The target is a RICIN domain-containing protein from the Terrabacteria group.

Target sequence: MSSISLTLAVPSLSTTAIILTKSTATPPQTTYVTISNRATGLLIDGMYRTNNGENCGQWSNSGSTAQQWVIETVGSYVKIKNRQTGLYIDGMGRTANNSIAGQYSSSSSYNQQWQQVPSGSYIKFKNRSTGLYLDGLGKTTDGADLGQWKKVTATISNGW

Starting minibinder: MSKEEREYIDKLFKESLTPEDKKLRKEFKKAIKEPGTELSEELREFMDSFIIIPYKTAEELKR

Structure prediction before any mutation:
């Protein structure tokens, strides 16, 4: 009875997010997840795009499999595979703030690998290759691009 | 793709929002109305945070 909703709603500290990347005892071998932006509620959405290098987007919840992802563990990182297309969220080697996150067929590139970084009861996704984090970019409309942004808060604690 | 599946996800997202989140979402909506507005660090951190919800089919929701 302690439901997944309890895990998602409150405690969840870093360990809960990590647990979601390793199938729980309830789901079968494949667990699909939605990934919602905290600020907007928009879901990360593959947009039915099937070509390498196309943008990932954001969209209000439609129930589409394009909004469902499989979290695959690779060491201490994860790859994020679209249920609909099989493409992976890919940082594309982009390093500037406001850069767009793409999608690409599976490879060993660190650009397809993300560190799950706990933030209170939420999670951030830090790109293994570039260090940028997945970011909604302040976009609120269906079909907006999913972005990437540098770490925000480190300068407050120690003057970096 | 059923109505039940959509409503479940929407419900869990809304239930995850703290009173602080609700205040920040209001500030966020105000800030984005002006193009080119620089967002505070608090609002910037709000945009790179995500909630992961396991998807359940309508059949699974009946359990």
């Amino acid at each position: 009875m302690s439901s997944i909703s309890l895990t998602l709603a409150v405690p969840s500290l870093s360990t809960t997010a990590i647990i979601l990347t390793k199938s729980t005892a309830t789901p079968p071998q494949t667990t699909y997840v939605t990934i919602s932006n905290r600020a907007t509620g928009l879901l990360i959405d593959g947009m039915y795009r099937t070509n390498n290098g196309e943008n990932c987007g954001q969209w209000s919840n439609s129930g589409s499999t394009a909004q469902q992802w499989v979290i695959e563990t690779v060491g201490s990182y994860v790859k994020i595979k679209n249920r609909q297309t099989g493409l992976y969220i890919d940082g594309m080697g982009r390093t500037a703030n406001n850069s767009i996150a793409g999608q690409y067929s599976s490879s060993s590139s660190y650009n397809q690998q993300w560190q799950q970084v706990p933030s209170g009861s939420y999670i951030k996704f830090k790109n293994r290759s570039t260090g940028l984090y997945l970011d909604g970019l302040g976009k609120t409309t269906d079909g907006a691009d999913l972005g990437q942004w540098k770490k925000v808060t480190a300068t407050i604690s120690n003057g970096w | 793709m059923s109505k039940e599946e959509r409503e479940y996800i929407d419900k869990l997202f809304k239930e995850s929002l703290t009173p602080e989140d609700k205040k920040l979402r209001k500030e966020f909506k105000k800030a984005i109305k002006e193009p080119g507005t620089e967002l505070s660090e608090e609002l910037r951190e709000f945009m790179d945070s995500f909630i992961i919800i396991p998807y359940k089919t309508a059949e699974e929701l009946k359990r």

All structures and binding effects described here are computed predictions, and none has been measured.

Round 1 makes the swap E45M in the binder's third helix, where the glutamate touches target T153 and forms a salt bridge with K124. Predicted binding is unchanged, so the starting design remains the current lead. Methionine rests against target V152 and A154, which may offset the lost charge pair.

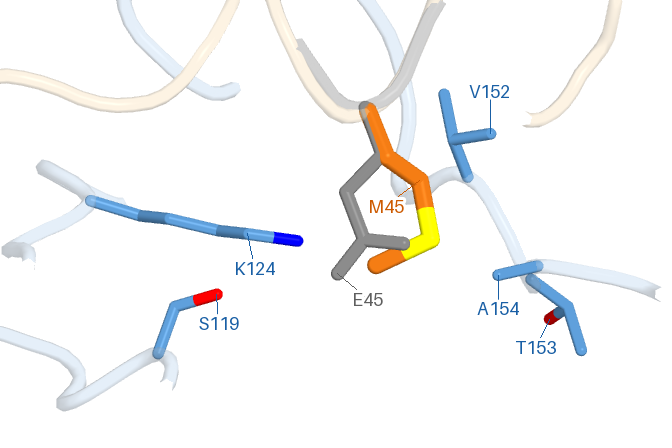
Binder E45M near target K124, V152, T153 and A154, with the old side chain gray, the new one orange and target residues blue. Throughout, dashed lines are the polar contacts of just the one model drawn; a bond that most other predictions lack is treated as absent in the text.

Round 2 tries R25N in the second helix, where arginine hydrogen-bonds to the backbone of target R38 and A39. The swap is predicted to be tolerated, and the lead stays. Asparagine keeps the bond to A39, suggesting that a shorter, uncharged donor is enough.

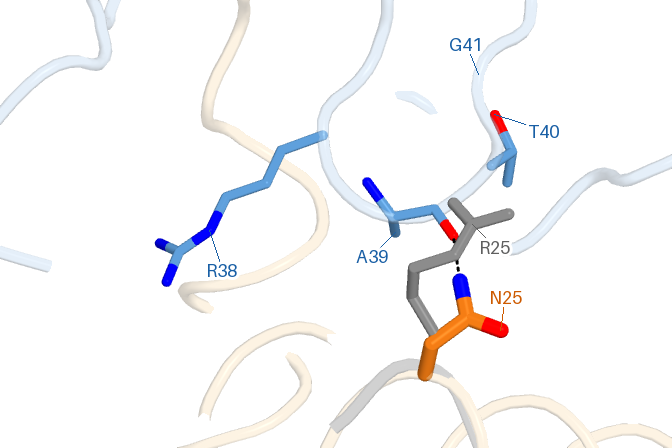
R25N beside target R38, A39 and T40.

In round 3, L24V shortens a second-helix leucine that only grazes target R38. This is predicted to be harmless but is not adopted. Valine has no lasting contact with the target, and there was probably little to lose.

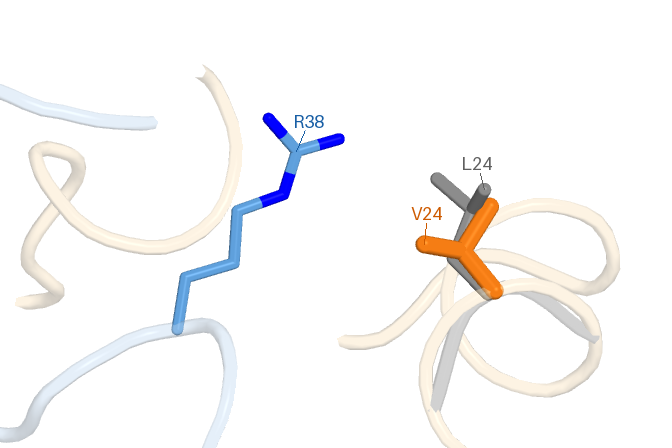
L24V with target R38.

Round 4 tests R6M in the first helix. The arginine lies against target N61 and S62, and its backbone hydrogen-bonds to N61. Predicted binding holds level, and the lead stands. Methionine preserves these contacts and reaches target G63, so a long, flexible chain seems to serve without the charge.

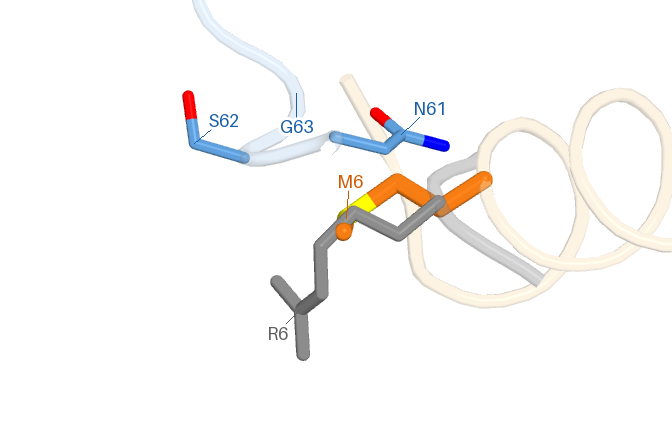
R6M alongside target N61, S62 and G63.

Round 5 brings F50A to the binder's strand, where the ring nestles among target I35, S36, N37, I44, F125 and L134. The variant is predicted to bind worse and is dropped. Alanine retains the backbone hydrogen bond to target I123 but none of the packing, probably leaving a largely hydrophobic pocket empty.

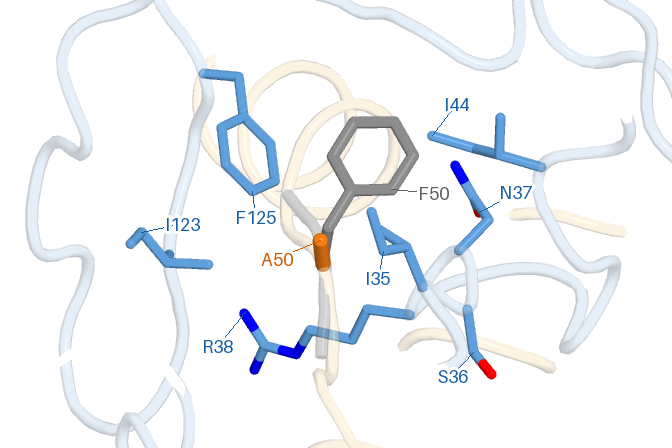
F50A among target I35, I44, I123 and F125.

Round 6 makes P54A at the end of that strand, where proline touches target I4. The design is predicted to bind better and becomes the current lead. The pose shifts, and alanine only brushes target L13, T16 and T31 through V33. Binder R6 loses its backbone bond to target N61, and binder F28 leaves target T140. These contacts do not explain the gain, though removing proline's rigid ring may let the strand settle more comfortably.

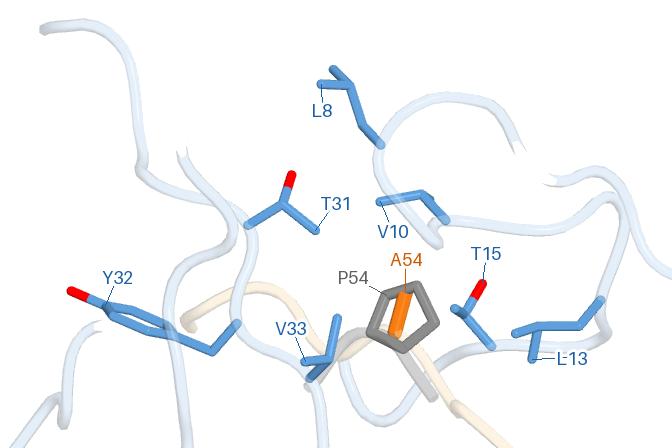
P54A near target L13, T31, Y32 and V33.

Round 7 tries F50P, replacing the ring that fills the target pocket around I35 and F125. The swap is predicted to be damaging, so the P54A lead stays. Proline still touches those residues but fills less space and, lacking an amide hydrogen, loses the backbone bond to target I123. Neighbouring binder S49 also loses its backbone bond to target R38, and binder D48 its salt bridge to target K124. Both packing and strand pairing appear to suffer.

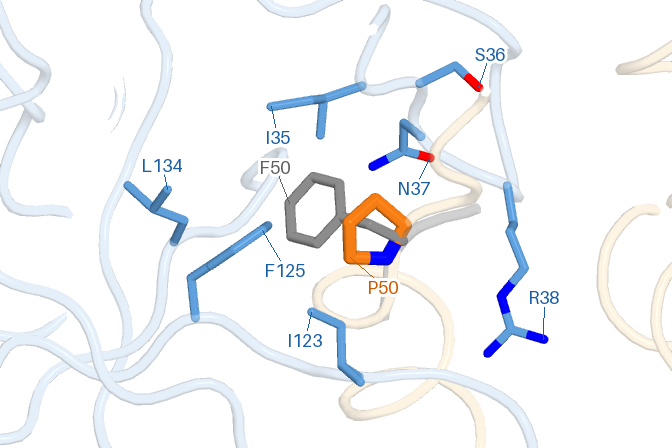
F50P among target I35, R38, I123 and F125.

In round 8, E45D shortens the acid paired with target K124. Predicted binding is about the same, and the lead is kept. The pose shifts, with aspartate maintaining the salt bridge and adding a backbone hydrogen bond to K124. Together with E45M, this suggests a permissive position.

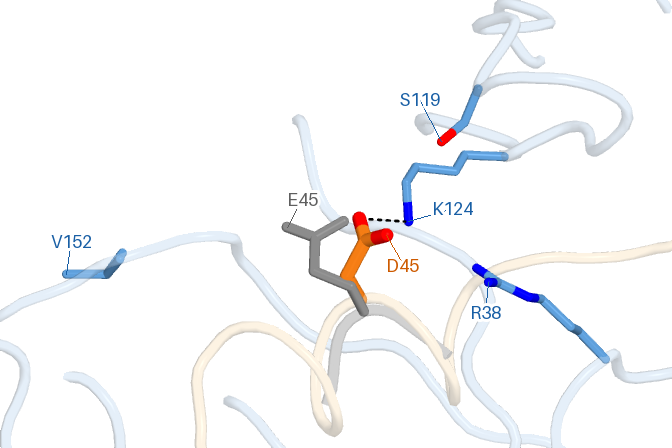
E45D near target S119, K124 and V152.

Round 9 tests R6H, where the lead's arginine rests on target N61 and S62. Predicted binding is reduced, and the swap is discarded. Histidine forms hydrogen bonds with target N61, S62 and G63, while binder M47 loses touch with target L137. The extra bonds evidently do not guarantee a gain. A short, rigid ring may suit this helix position less than arginine or methionine.

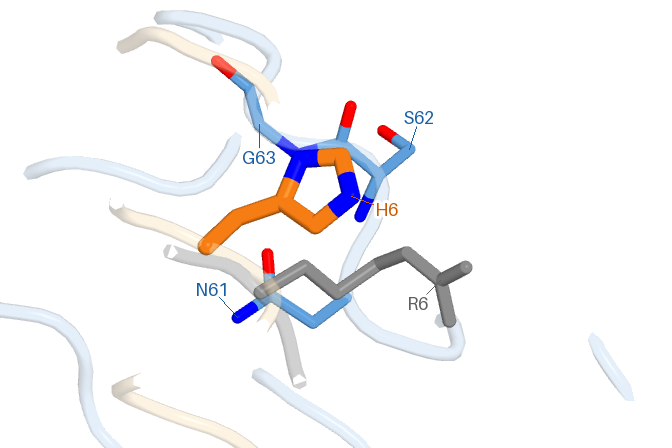
R6H alongside target N61, S62 and G63.

Round 10 swaps F13H in the first helix, where phenylalanine covers target S36 and G41. The change is predicted to be tolerated, leaving the lead as it is. Histidine hydrogen-bonds to target T34 and S36 and touches I35 and L43. This partly polar surface seems to accept either ring.

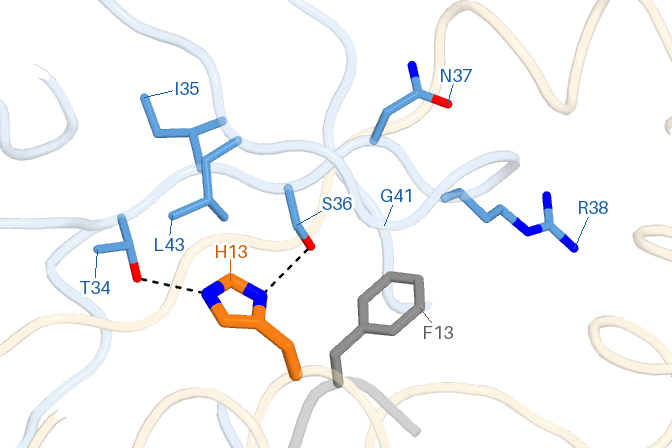
F13H near target T34, S36, G41 and L43.

Round 11 introduces I52M in the strand, where isoleucine sits against target V33, I123 and F125. It is predicted to be harmful and is set aside. Methionine trades target V33 for I35 and I71, and binder M47 again leaves target L137. Isoleucine's branched shape favors strands and may fit this hydrophobic patch better than a flexible chain.

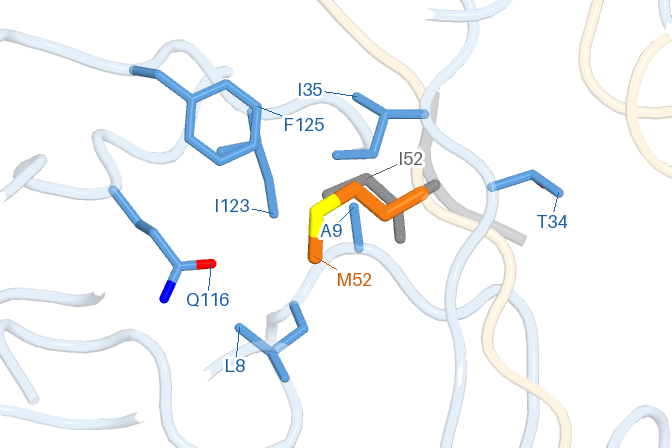
I52M near target I35, I123 and F125.

Round 12 tries L24M on the leucine that skims target R38. The result is predicted to bind worse, and the lead remains. Methionine has no persistent target contact. Elsewhere, binder E45 gains a salt bridge to target K151 and binder M47 parts from target L137. Since valine also lacks contact yet is tolerated, the local contacts leave this loss unexplained.

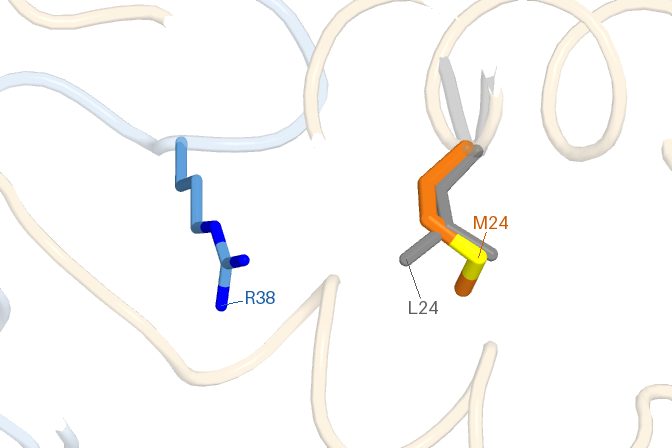
L24M with target R38.

In round 13, I53N alters a strand residue whose backbone hydrogen-bonds to that of target T34. Predicted binding is reduced, so the swap is not kept. The bond survives, but the pose shifts. Asparagine is less inclined to form strands than isoleucine, which may make the pairing less stable.

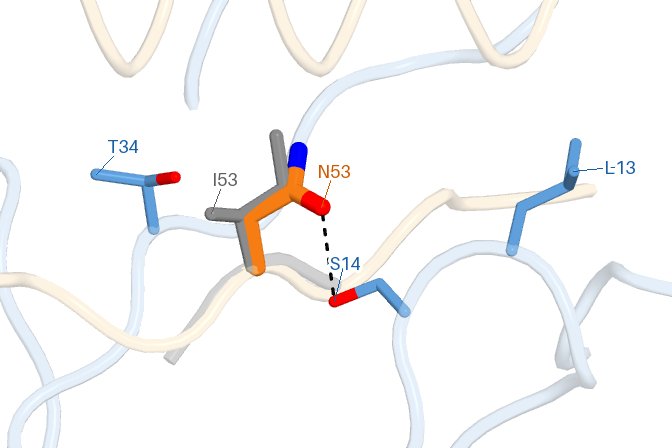
I53N near target L13, S14 and T34.

Round 14 makes I9V in the first helix, where isoleucine lightly touches target T34 and N61. This is predicted to be damaging, and the lead holds. Valine makes the same faint contacts, while binder F28 moves from target A39 toward T140. The cause is unclear, although valine's lower helix preference could contribute.

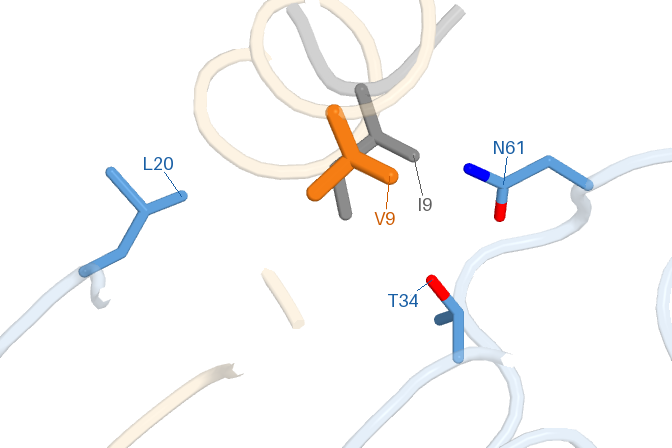
I9V near target L20, T34 and N61.

Round 15 tests I53S, again at the residue paired with target T34. The variant is predicted to bind worse and is left behind. As with asparagine, the backbone bond persists and the pose moves. Both results suggest that a branched, hydrophobic side chain helps hold the strand in place.

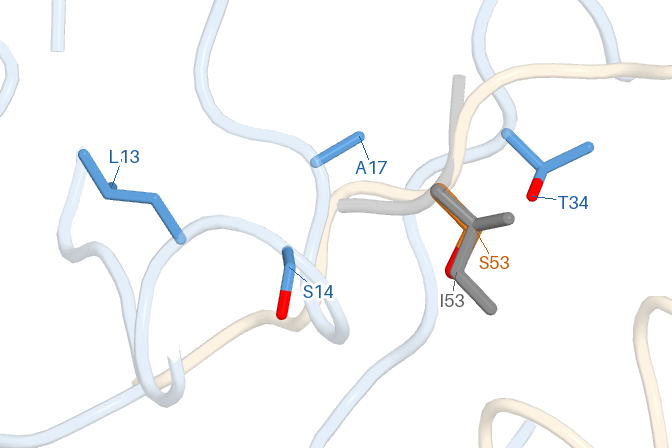
I53S near target L13, A17 and T34.

Round 16 tries F46L in the third helix, where phenylalanine leans on target R38 and A39. The swap is predicted to be advantageous and joins P54A in the current lead. Leucine keeps that packing and gains a backbone-to-backbone hydrogen bond with A39. Binder M47 also reaches target G138, although binder Y55 stops packing against target Y32 and Q68. The smaller side chain may let the helix approach the target loop more closely.

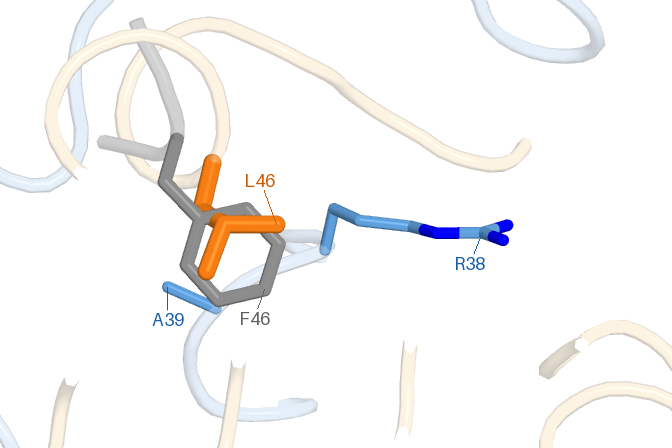
F46L beside target R38 and A39.

Round 17 makes L12E in the first helix, at a leucine with no stable target contact. Predicted binding is improved, and the swap is carried forward. Glutamate makes no steady contact either, but binder I9 now packs against target T34 and binder Y55 returns to target Y32. The effect is probably indirect, perhaps because a charged residue suits a position facing water.

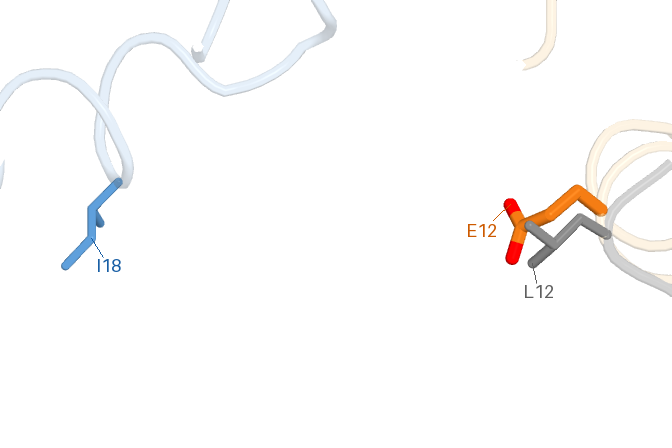
L12E with target I18.

The best design overall combines P54A, F46L and L12E, and is predicted to bind far better than the start.

Final minibinder: MSKEEREYIDKEFKESLTPEDKKLRKEFKKAIKEPGTELSEELRELMDSFIIIAYKTAEELKR

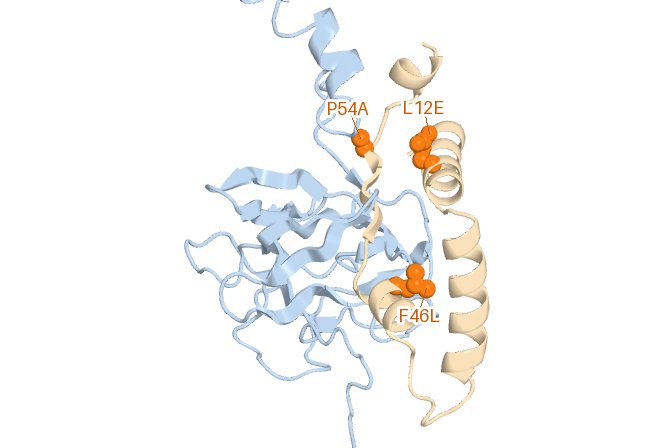
The final complex, with the target pale blue, the binder pale orange and side chains that differ from the start shown as orange spheres.

For this target, the predictions favor a binder strand that pairs backbone to backbone with target Y32, T34, S36, R38 and I123. Binder position 50 needs a large hydrophobic side chain, here phenylalanine, for the pocket lined by target I35, I44, F125 and L134. Isoleucine is preferred at binder positions 52 and 53, and alanine over proline at 54.

Beside the strand, leucine is favored at binder position 46 against target R38 and A39, while binder M47 lies along target D135 through G138. The model also retains salt bridges from binder D21, R44 and D48 to target R38, D135 and K124 respectively, though no swap tests their worth. Binder positions 13, 25 and 45 accept some variation, and glutamate is favored over leucine at 12, just off the interface.

The predictions argue against alanine or proline at binder position 50, small polar residues at 53, methionine at 24 or 52, histidine at 6 and valine at 9. Added hydrogen bonds alone are a poor guide here, and a filled pocket and a well-seated strand appear to matter more.